A designed minibinder against a hemerythrin-like protein from Cocleimonas

The target was a hemerythrin-like domain-containing protein from the bacterium Cocleimonas, possibly one domain of a longer chain. Domains of this family are typically bundles of helices. The binder was a 72-residue minibinder that met the target mainly through two of its own helices.

Target sequence: MHSILKGLQKDHINLAKVLDIMQLQLERIAEGDDVALALMFDASTYIQNYPDMIHHPRENKVFEVFKYRSGDEAEVFKTLIQQHEEMPDVTIKFKRLLNEAINGLGFISREELVKKIQEYIDLEREHMNLEEAVVFPLINKTLEDKDWKLLEELIETESDPLFTDKIEESFKVLYQSISGQAA
Starting binder sequence: SLADRLKKMKGAIKKWFKKLEKKVIDYLKKLDSGDVSGDDLDAEYARLVAEFKAFKKARKKYYKGMRKLNAQ

The predicted pose of the binder on its target:
């Protein structure tokens, strides 16, 4: 398996850790513990800054080379590319929802807030699972050394701002929560 | 505003990448065909790599700006 594809899978492992923390915070929110909204908001900012902004554009570059190499116009690739176009706006709306809840703007019930948070987490999980189950095996089977050589020059090399040796201050609490769960 | 400047940068970067994507696929077509000389392929590859470097620099500036905006 080529290192670019391994790197994309590592990004998914890391996103899954963030989604797992969000799931735990959702349970607290459902029980009335609104302090949990702060960590949820931090997680949404991470998703905005790396999965949506860096990881998905990398995948799209790999998908375009795959489309050329395979000649395959499979519906699943169209679906994933469309999701990549829409997900930044979904994350922005989700982040706005969380900010409104934190500031007590009170337009929706706790039940509806919990439902919308769960829907967001499920959207992220379903998107990632489709890539891991269907698309990454096809890419791994189909791309040739010349394709990978060109992609190595083309793709962005920006690092994950959370899962790094030099974590930004804004993500330290989120990182500590994830590390505490893994221990 | 910062948001307005970043929106313009995003649009410019997206348009630039669409042109690059086409060049990437055209290069692969030439490589696969065997109809283009090795010297011409090497020259085209060098031009692509140079343009990728410039593109990634511009995107890095956009990314840094977006990180600042998202922290507000």
């Amino acid at each position: 398996m080529h290192s670019i594809l391994k790197g994309l899978q590592k990004d998914h492992i890391n996103l899954a850790k963030v989604l797992d923390i969000m799931q735990l915070q959702l349970e607290r929110i459902a029980e009335g513990d609104d302090v949990a909204l702060a960590l949820m908001f931090d997680a949404s900012t991470y998703i905005q800054n790396y999965p949506d902004m860096i990881h998905h554009p990398r995948e799209n570059k790999v998908f375009e080379v795959f489309k050329y190499r395979s000649g395959d116009e499979a519906e699943v690739f169209k679906t994933l590319i469309q999701q990549h176009e829409e997900m930044p706006d979904v994350t922005i709306k989700f982040k706005r929802l969380l900010n409104e809840a934190i500031n007590g703007l009170g337009f929706i019930s706790r039940e509806e807030l919990v439902k919308k948070i769960q829907e967001y987490i499920d959207l992220e999980r379903e998107h990632m699972n489709l890539e891991e189950a269907v698309v990454f095996p096809l890419i791994n089977k189909t791309l040739e050394d010349k394709d990978w050589k060109l992609l190595e020059e083309l793709i962005e090399t920006e690092s994950d701002p959370l899962f790094t040796d030099k974590i930004e201050e804004s993500f330290k609490v989120l990182y500590q929560s994830i590390s505490g769960q893994a221990a | 505003s910062l948001a307005d400047r970043l929106k313009k940068m995003k649009g410019a970067i997206k348009k630039w990448f669409k042109k690059l994507e086409k060049k990437v696929i055209d290069y692969l077509k030439k490589l696969d065909s065997g109809d283009v000389s090795g010297d011409d392929l090497d020259a085209e590859y060098a031009r692509l790599v140079a343009e990728f470097k410039a593109f990634k620099k511009a995107r890095k500036k956009y990314y840094k700006g977006m990180r600042k905006l998202n922290a507000q």

The site lay mostly on helical surface. One stretch ran from Gln48 to Arg69 and another from Lys146 to Leu154, continuing into a loop with Glu156 and Glu158. Greasy patches (Met53, Ile54, Leu150, Leu154) sat among charges of both signs, including Lys61, Glu64, Arg69, Lys146 and Glu153. Each variant was compared with the baseline, the best design up to that point. Every structure, and every gain, loss or tie reported here, is a computational estimate, not a measurement.

The first variant was Leu31Ile + Met66Gln + Arg67Ala. In the starting design, Leu31 lay against the target's Lys146 and Met66 against Met53, while Arg67 touched Asn49 and Pro161 and formed a salt bridge with Glu168. With these mutations installed, the binder was predicted to be a far inferior one, and the baseline stayed put. The model could not place the variant reliably, so its contacts are unknown. Alanine cannot form arginine's salt bridge, which may have contributed, but the three changes were not separated.

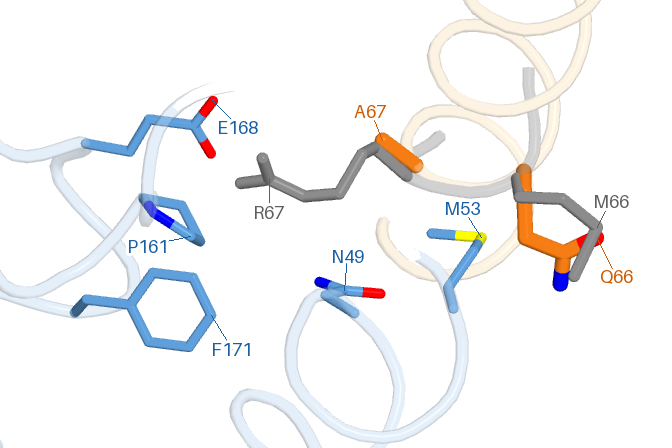
Arg67Ala and Met66Gln, laid onto the earlier design's pose, with the old side chains gray, the new ones orange and target residues Asn49, Met53, Pro161, Glu168 and Phe171 blue. In every panel, a dashed line is a polar contact in that particular model; the text goes by what most predictions agree on, which may be fewer bonds.

Next came Glu21Met + Phe52Ile + Arg59Leu. Glu21 sat close to the target's Glu64, a like charge; Phe52 lay on Glu153 and Leu154; Arg59 touched Pro57 and paired with Glu156. Following these mutations, the target was predicted to be bound better than by the baseline, and the variant replaced it. Met21 now touched Glu64 and Leu154, Ile52 kept its partner's old contacts, and Leu59 only grazed Lys61. Arg67 lost its salt bridge with Glu168. Removing the repulsion at position 21 probably helped, though no variant isolated it.

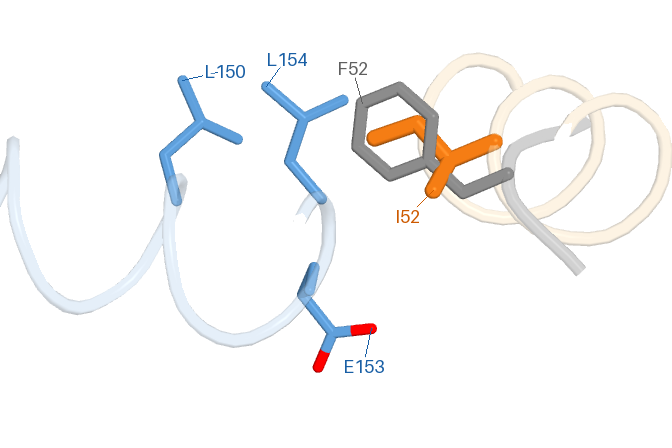
Phe52Ile beside target residues Leu150, Glu153 and Leu154.

Lys29Thr + Glu44Val + Ile52Val + Tyr63Lys followed. Lys29 lay on the target's Tyr68, Glu44 had no steady contact, and Ile52 covered Glu153 and Leu154. Tyr63 touched Met53, Ile54 and Glu158, and its side chain hydrogen-bonded to the backbone of Met53. It was through these four mutations that the binder was modified, and its predicted affinity held about steady; the baseline was kept. Lys63 gained salt bridges with Glu156 and Glu158, which may have offset the lost tyrosine contacts. Val52 kept only Leu154, and Thr29 made a backbone hydrogen bond to Tyr68.

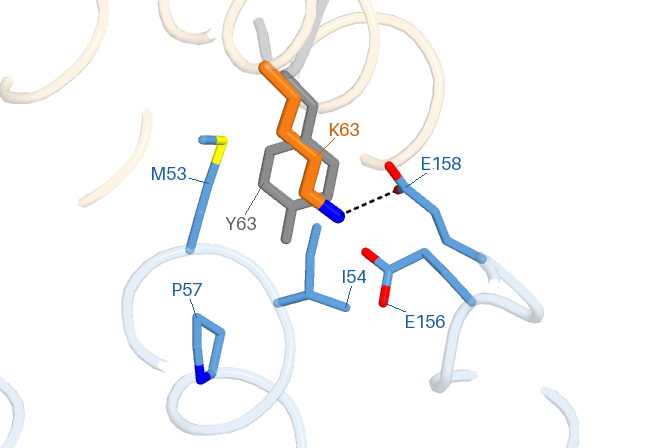
Tyr63Lys beside target residues Met53, Ile54, Pro57, Glu156 and Glu158.

Val24Ile + Tyr45Phe + Lys56Asn + Arg67Glu was tried on the same baseline. Val24 lay on Leu150 and Leu154, and Tyr45 brushed Leu150 and Glu153. Lys56 touched Glu156 and reached the backbone of Glu153 with a hydrogen bond, while Arg67 had only light contacts with Asn49, Met53 and Glu158. In this variant, the predicted interaction with the target was greatly weakened, and the baseline stood. Asn56 bonded to the backbone of Leu154 instead, and Phe45 lay on Leu150. Glu67 now sat near Glu168, and that like-charge clash is a plausible part of the loss.

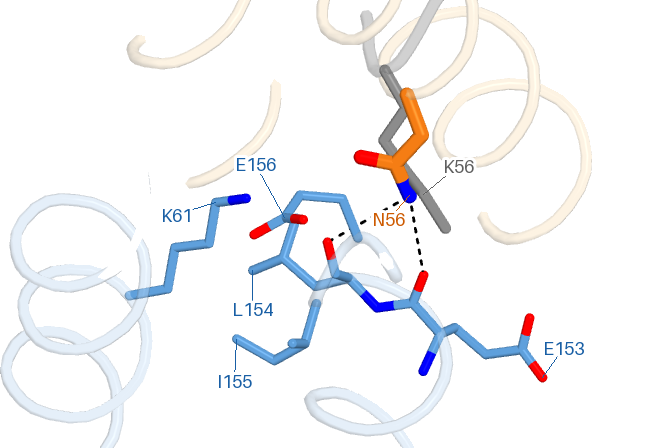
Lys56Asn beside target residues Lys61, Glu153, Leu154, Ile155 and Glu156.

Phe17Leu + Asp32Asn + Tyr45Phe + Leu48Val came next. Phe17 lay on the target's Lys61, and Leu48, like Tyr45, made only slight contact with Leu150. Asp32 hydrogen-bonded to Tyr68 and formed salt bridges with Arg69 and Lys146. With the four mutations installed, the binder was predicted to be inferior, so it was not carried forward. Asn32 kept hydrogen bonds to Tyr68 and Lys146 but, being neutral, lost both salt bridges. That is a reasonable suspect, not a proven cause.

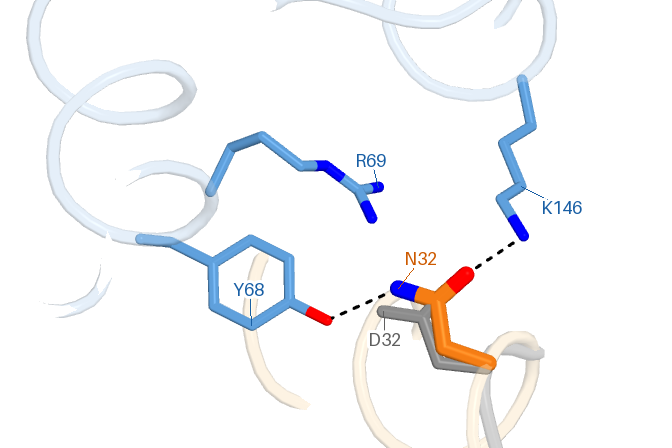
Asp32Asn beside target residues Tyr68, Arg69 and Lys146.

Two of those mutations returned in Lys29Met + Asp32Asn + Tyr45Phe, replacing the lysine on Tyr68, the aspartate paired with Arg69 and Lys146, and the tyrosine near Leu150. Following these mutations, the target was predicted to be bound worse than by the baseline, which remained. Met29 lost steady contact, and Asn32 kept only a hydrogen bond to Lys146. The repeated loss draws suspicion to the shared pair, and the missing charge at position 32 is the clearer deficit, since Phe45 still lay on Leu150.

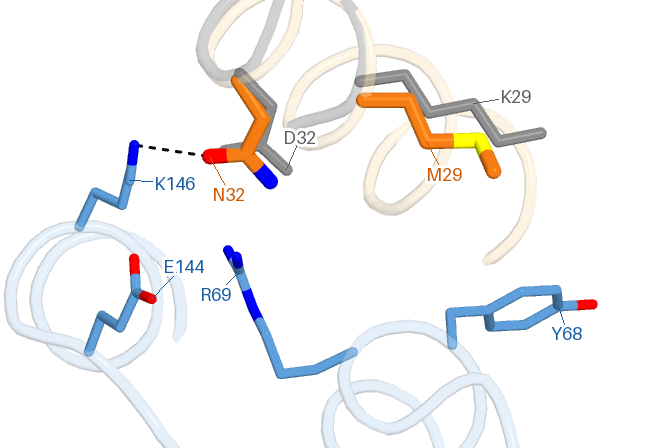
Asp32Asn and Lys29Met beside target residues Tyr68, Arg69, Glu144 and Lys146.

Ile25Thr + Leu31Lys + Val36Asp + Asn70Phe was then built. Ile25 touched Val65 and Tyr68, Leu31 lay on Lys146, and Val36 had no steady contact. Asn70 hydrogen-bonded to Gln48 and Asn49, with a further backbone hydrogen bond to Lys95. It was through this set that the binder was changed, and its predicted affinity stayed about level; the baseline was retained. Phe70 gave up the hydrogen bonds but covered Gln48 and Met53, so greasy contact may have compensated for lost polar contact. Thr25 still met Tyr68, and Lys31 still met Lys146 despite the like charge.

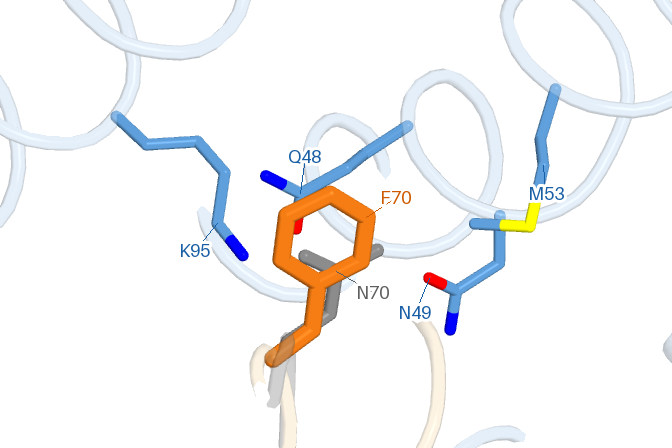
Asn70Phe beside target residues Gln48, Asn49, Met53 and Lys95.

In Leu20Met + Val24Thr + Tyr27Trp + Tyr63Glu, the original Leu20 grazed Leu154, Val24 lay on Leu150 and Leu154, Tyr27 grazed Leu150, and Tyr63 sat over Met53 and Ile54. In this variant, the predicted interaction was broadly preserved, giving no reason to move the baseline. Thr24 kept both leucine contacts, Trp27 lost its light one, and Glu63 still touched Met53 and Ile54. Position 63 appeared tolerant of charge, perhaps because it sits at the polar edge of the site.

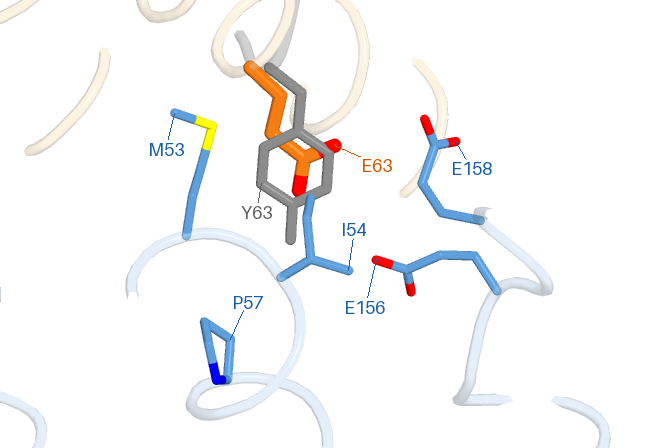
Tyr63Glu beside target residues Met53, Ile54, Pro57, Glu156 and Glu158.

Leu28Ile + Lys56Glu + Lys60Arg + Asn70Gln altered Leu28, which lay on Tyr68 and Leu150; Lys56, bonded to the backbone of Glu153; Lys60, which brushed Glu158; and Asn70, bonded to Gln48 and Asn49. With these mutations installed, the binder was predicted to be far inferior, and the baseline held. Ile28 kept its contacts and Arg60 gained a salt bridge with Glu158. Glu56 paired with Lys61 but sat near Glu156, and Gln70 made only slight contact. The like charge at position 56 and the lost hydrogen bonds at 70 could both have contributed.

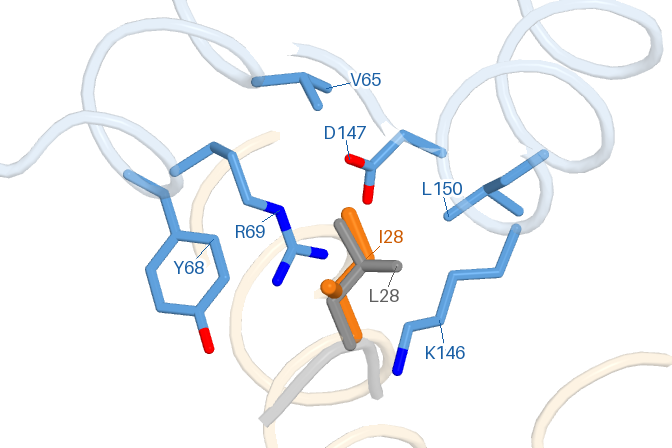
Leu28Ile beside target residues Val65, Tyr68, Arg69, Lys146, Asp147 and Leu150.

Tyr27Val + Leu28Thr + Asp32Leu + Arg67His touched the middle of the first helix, where Tyr27 and Leu28 met Leu150, Leu28 also met Tyr68, and Asp32 paired with Arg69 and Lys146. Arg67 made light contacts on the second helix. Following these mutations, the target was predicted to be bound far worse than by the baseline, which was left unchanged. No trustworthy pose emerged, so the new contacts cannot be described. Leucine cannot replace aspartate's charge, a likely but unisolated part of the loss.

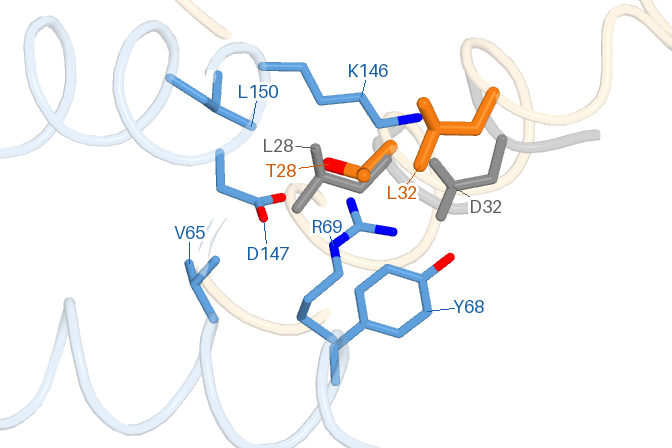
Asp32Leu and Leu28Thr, laid onto the earlier design's pose, beside target residues Val65, Tyr68, Arg69, Lys146, Asp147 and Leu150.

Val36Thr + Asp40Glu + Lys57Ala + Leu59Glu concerned mostly residues away from the target: only Leu59 made contact, grazing Lys61. It was through these mutations that the binder was modified, and its predicted affinity rose, making this variant the new baseline. Glu59 formed a salt bridge with Lys61, the one new direct contact among the four sites. Opposite charges meeting there offer the simplest explanation, though the other three changes may have mattered too.

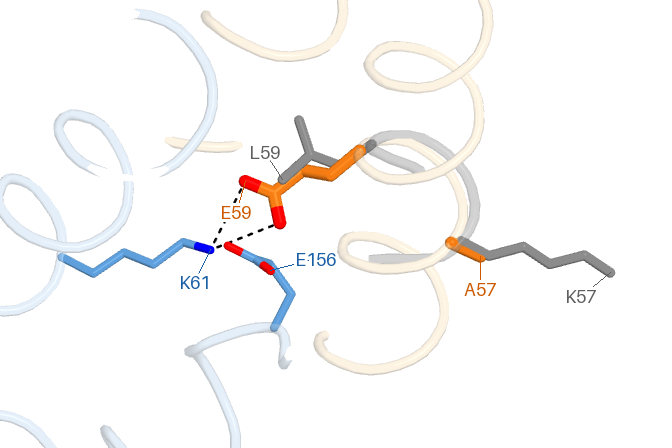
Leu59Glu and Lys57Ala beside target residues Lys61 and Glu156.

On this baseline, Phe17Asn + Ile25Thr + Ile52Val + Tyr63Lys replaced Phe17, which lay on Asn60, Lys61 and Glu64; Ile25, on Tyr68; Ile52, on Glu153 and Leu154; and Tyr63, on Met53 and Ile54. In this variant, the predicted interaction was maintained at about the same level, and the baseline did not change. Asn17 barely reached Lys61, yet Thr25, Val52 and Lys63 kept much of the previous contact. That may be why the smaller side chains cost little.

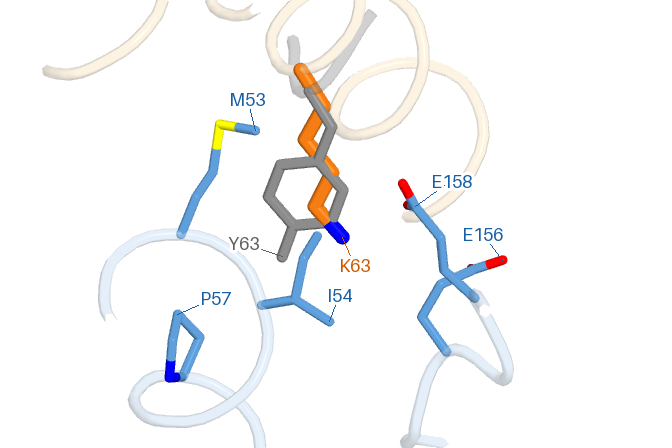
Tyr63Lys beside target residues Met53, Ile54, Pro57, Glu156 and Glu158.

Phe17His + Leu31Pro + Thr36Asp + Asn70Lys replaced the phenylalanine near Lys61, the leucine on Lys146, a loop residue without contact, and the asparagine bonded to Gln48 and Asn49. With them installed, the binder was predicted to be far inferior, and the baseline stood. Pro31 lost its contact, neighboring Asp32 lost its hydrogen bond to Tyr68, and Lys70 kept only Gln48. Proline fits poorly within a helix, so it is a strong suspect, but not the only one.

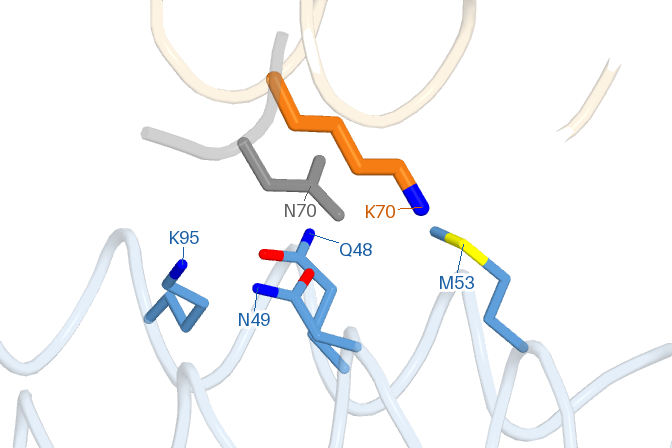
Asn70Lys beside target residues Gln48, Asn49, Met53 and Lys95.

Ile52Leu + Lys56Met + Glu59Thr + Asn70Glu changed four second-helix residues: Ile52 on Glu153 and Leu154, Lys56 bonded to the backbone of Glu153, Glu59 paired with Lys61, and Asn70 bonded to Gln48 and Asn49. Following these mutations, the target was predicted to be bound far worse than by the baseline, which was kept. Leu52 held only Leu154, Met56 only Glu156, Thr59 nothing steady, and Glu70 moved to Ile92. Several polar links vanished together, which probably explains much of the drop.

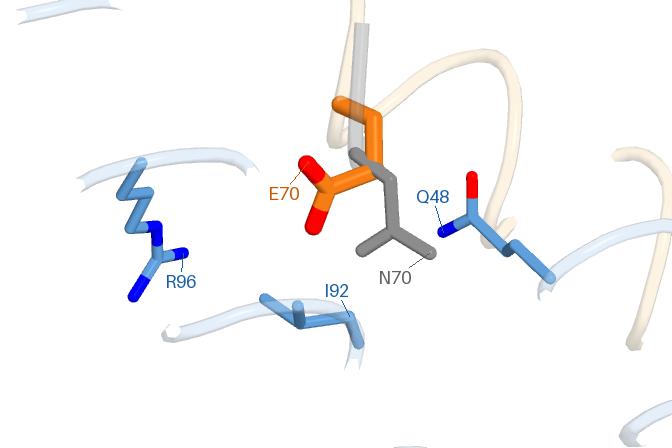
Asn70Glu, with the old binder laid onto the new pose, beside target residues Gln48, Ile92 and Arg96.

Met21Ala + Val49Leu + Gly65Glu replaced Met21, which touched Glu64 and Leu154; Val49, on Glu153; and Gly65, which had no steady contact. It was through these mutations that the binder was altered, and its predicted affinity remained about the same, so the baseline was retained. Ala21 only grazed Glu64, but Leu20 picked up Leu154, which may have covered the loss. Leu49 stayed on Glu153, and Glu65 made no steady contact.

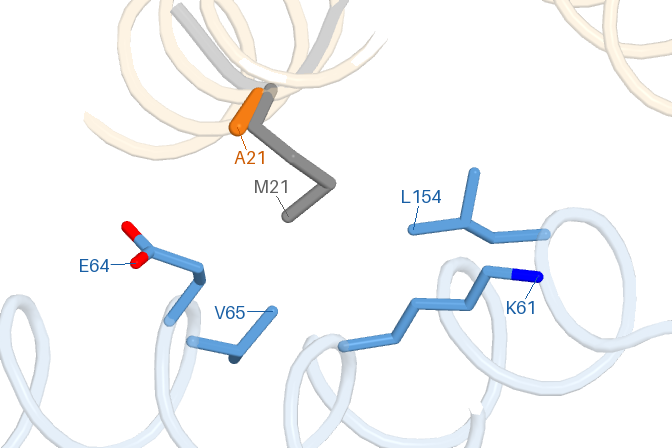
Met21Ala beside target residues Lys61, Glu64, Val65 and Leu154.

Lys14Met + Lys29Met + Tyr45Trp + Met66Gln removed Lys14's salt bridge with Glu85 and changed Lys29 on Tyr68, Tyr45 on Leu150, and Met66 on Met53. In this variant, the predicted interaction was about as strong as before, and the baseline remained. Met14 made no steady contact, but Met29 and Gln66 kept their partners, and Trp45 covered Glu153 as well as Leu150. The larger aromatic ring may have offset the lost salt bridge.

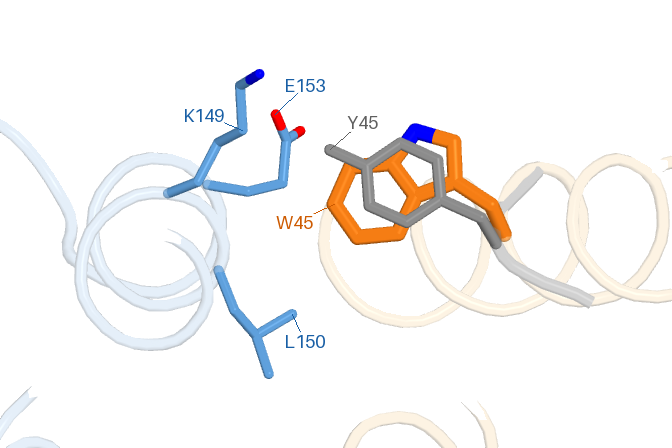
Tyr45Trp beside target residues Lys149, Leu150 and Glu153.

Ile25Thr + Tyr63Phe + Asn70Phe replaced Ile25 on Tyr68, Tyr63 on Met53 and Ile54, and Asn70 with its hydrogen bonds to Gln48 and Asn49. With these mutations installed, the binder was predicted to be roughly equivalent, so the baseline was not replaced. Thr25 kept Tyr68, Phe63 added Pro57, and Phe70 touched Gln48, Met53 and Ile92. As before, greasy contact at position 70 seems to have made up for lost hydrogen bonds.

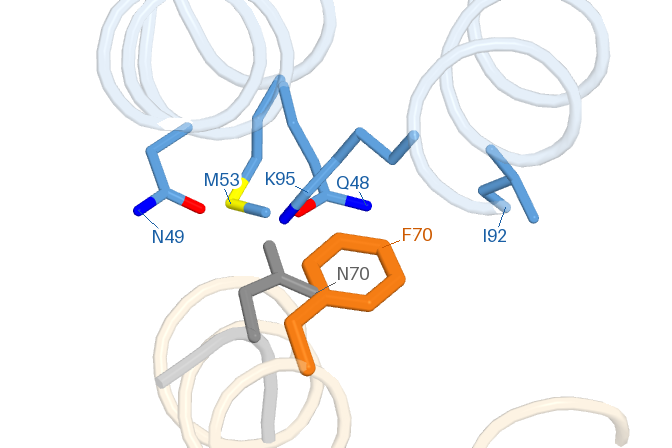
Asn70Phe beside target residues Gln48, Asn49, Met53, Ile92 and Lys95.

The overall best was therefore the Val36Thr + Asp40Glu + Lys57Ala + Leu59Glu variant, which also carried Glu21Met and Phe52Ile from the earlier gain. It was predicted to bind far better than the starting design, with a confidently modelled interface.

Final binder sequence: SLADRLKKMKGAIKKWFKKLMKKVIDYLKKLDSGDTSGDELDAEYARLVAEIKAFKAAEKKYYKGMRKLNAQ

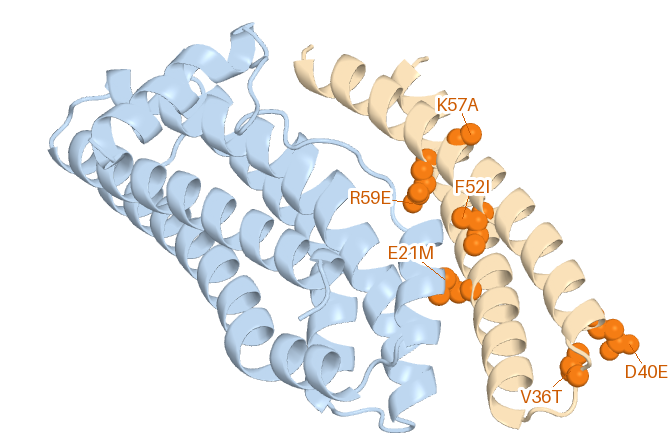
The whole final complex, with the target pale blue, the binder pale orange and the side chains that differ from the start shown as orange spheres.

Taken together, the predictions favor a binder whose first helix sets greasy residues against Tyr68, Leu150 and Leu154, with an acid at position 32 facing Arg69 and Lys146. Every variant that lost Asp32 fell, though always alongside other changes. On the second helix, they favor a lysine at position 56, near Glu153 and Glu156, and an acid at 59 to pair with Lys61. Asparagine, glutamate and methionine at 56 all appeared in variants that fell sharply, again never alone. Arg67 is also worth keeping, since alanine, glutamate and histidine there each accompanied a large loss.

Other positions looked more forgiving. Position 25 accepted threonine repeatedly, and position 63 accepted lysine, glutamate or phenylalanine. Position 70 accepted phenylalanine in place of asparagine, whereas glutamine, lysine and glutamate appeared only in variants that fell sharply. The predictions advise against placing acids beside Glu64, Glu156 or Glu168, and against proline within the first helix. Because mutations were tested in groups, these preferences are best treated as hypotheses to check one at a time.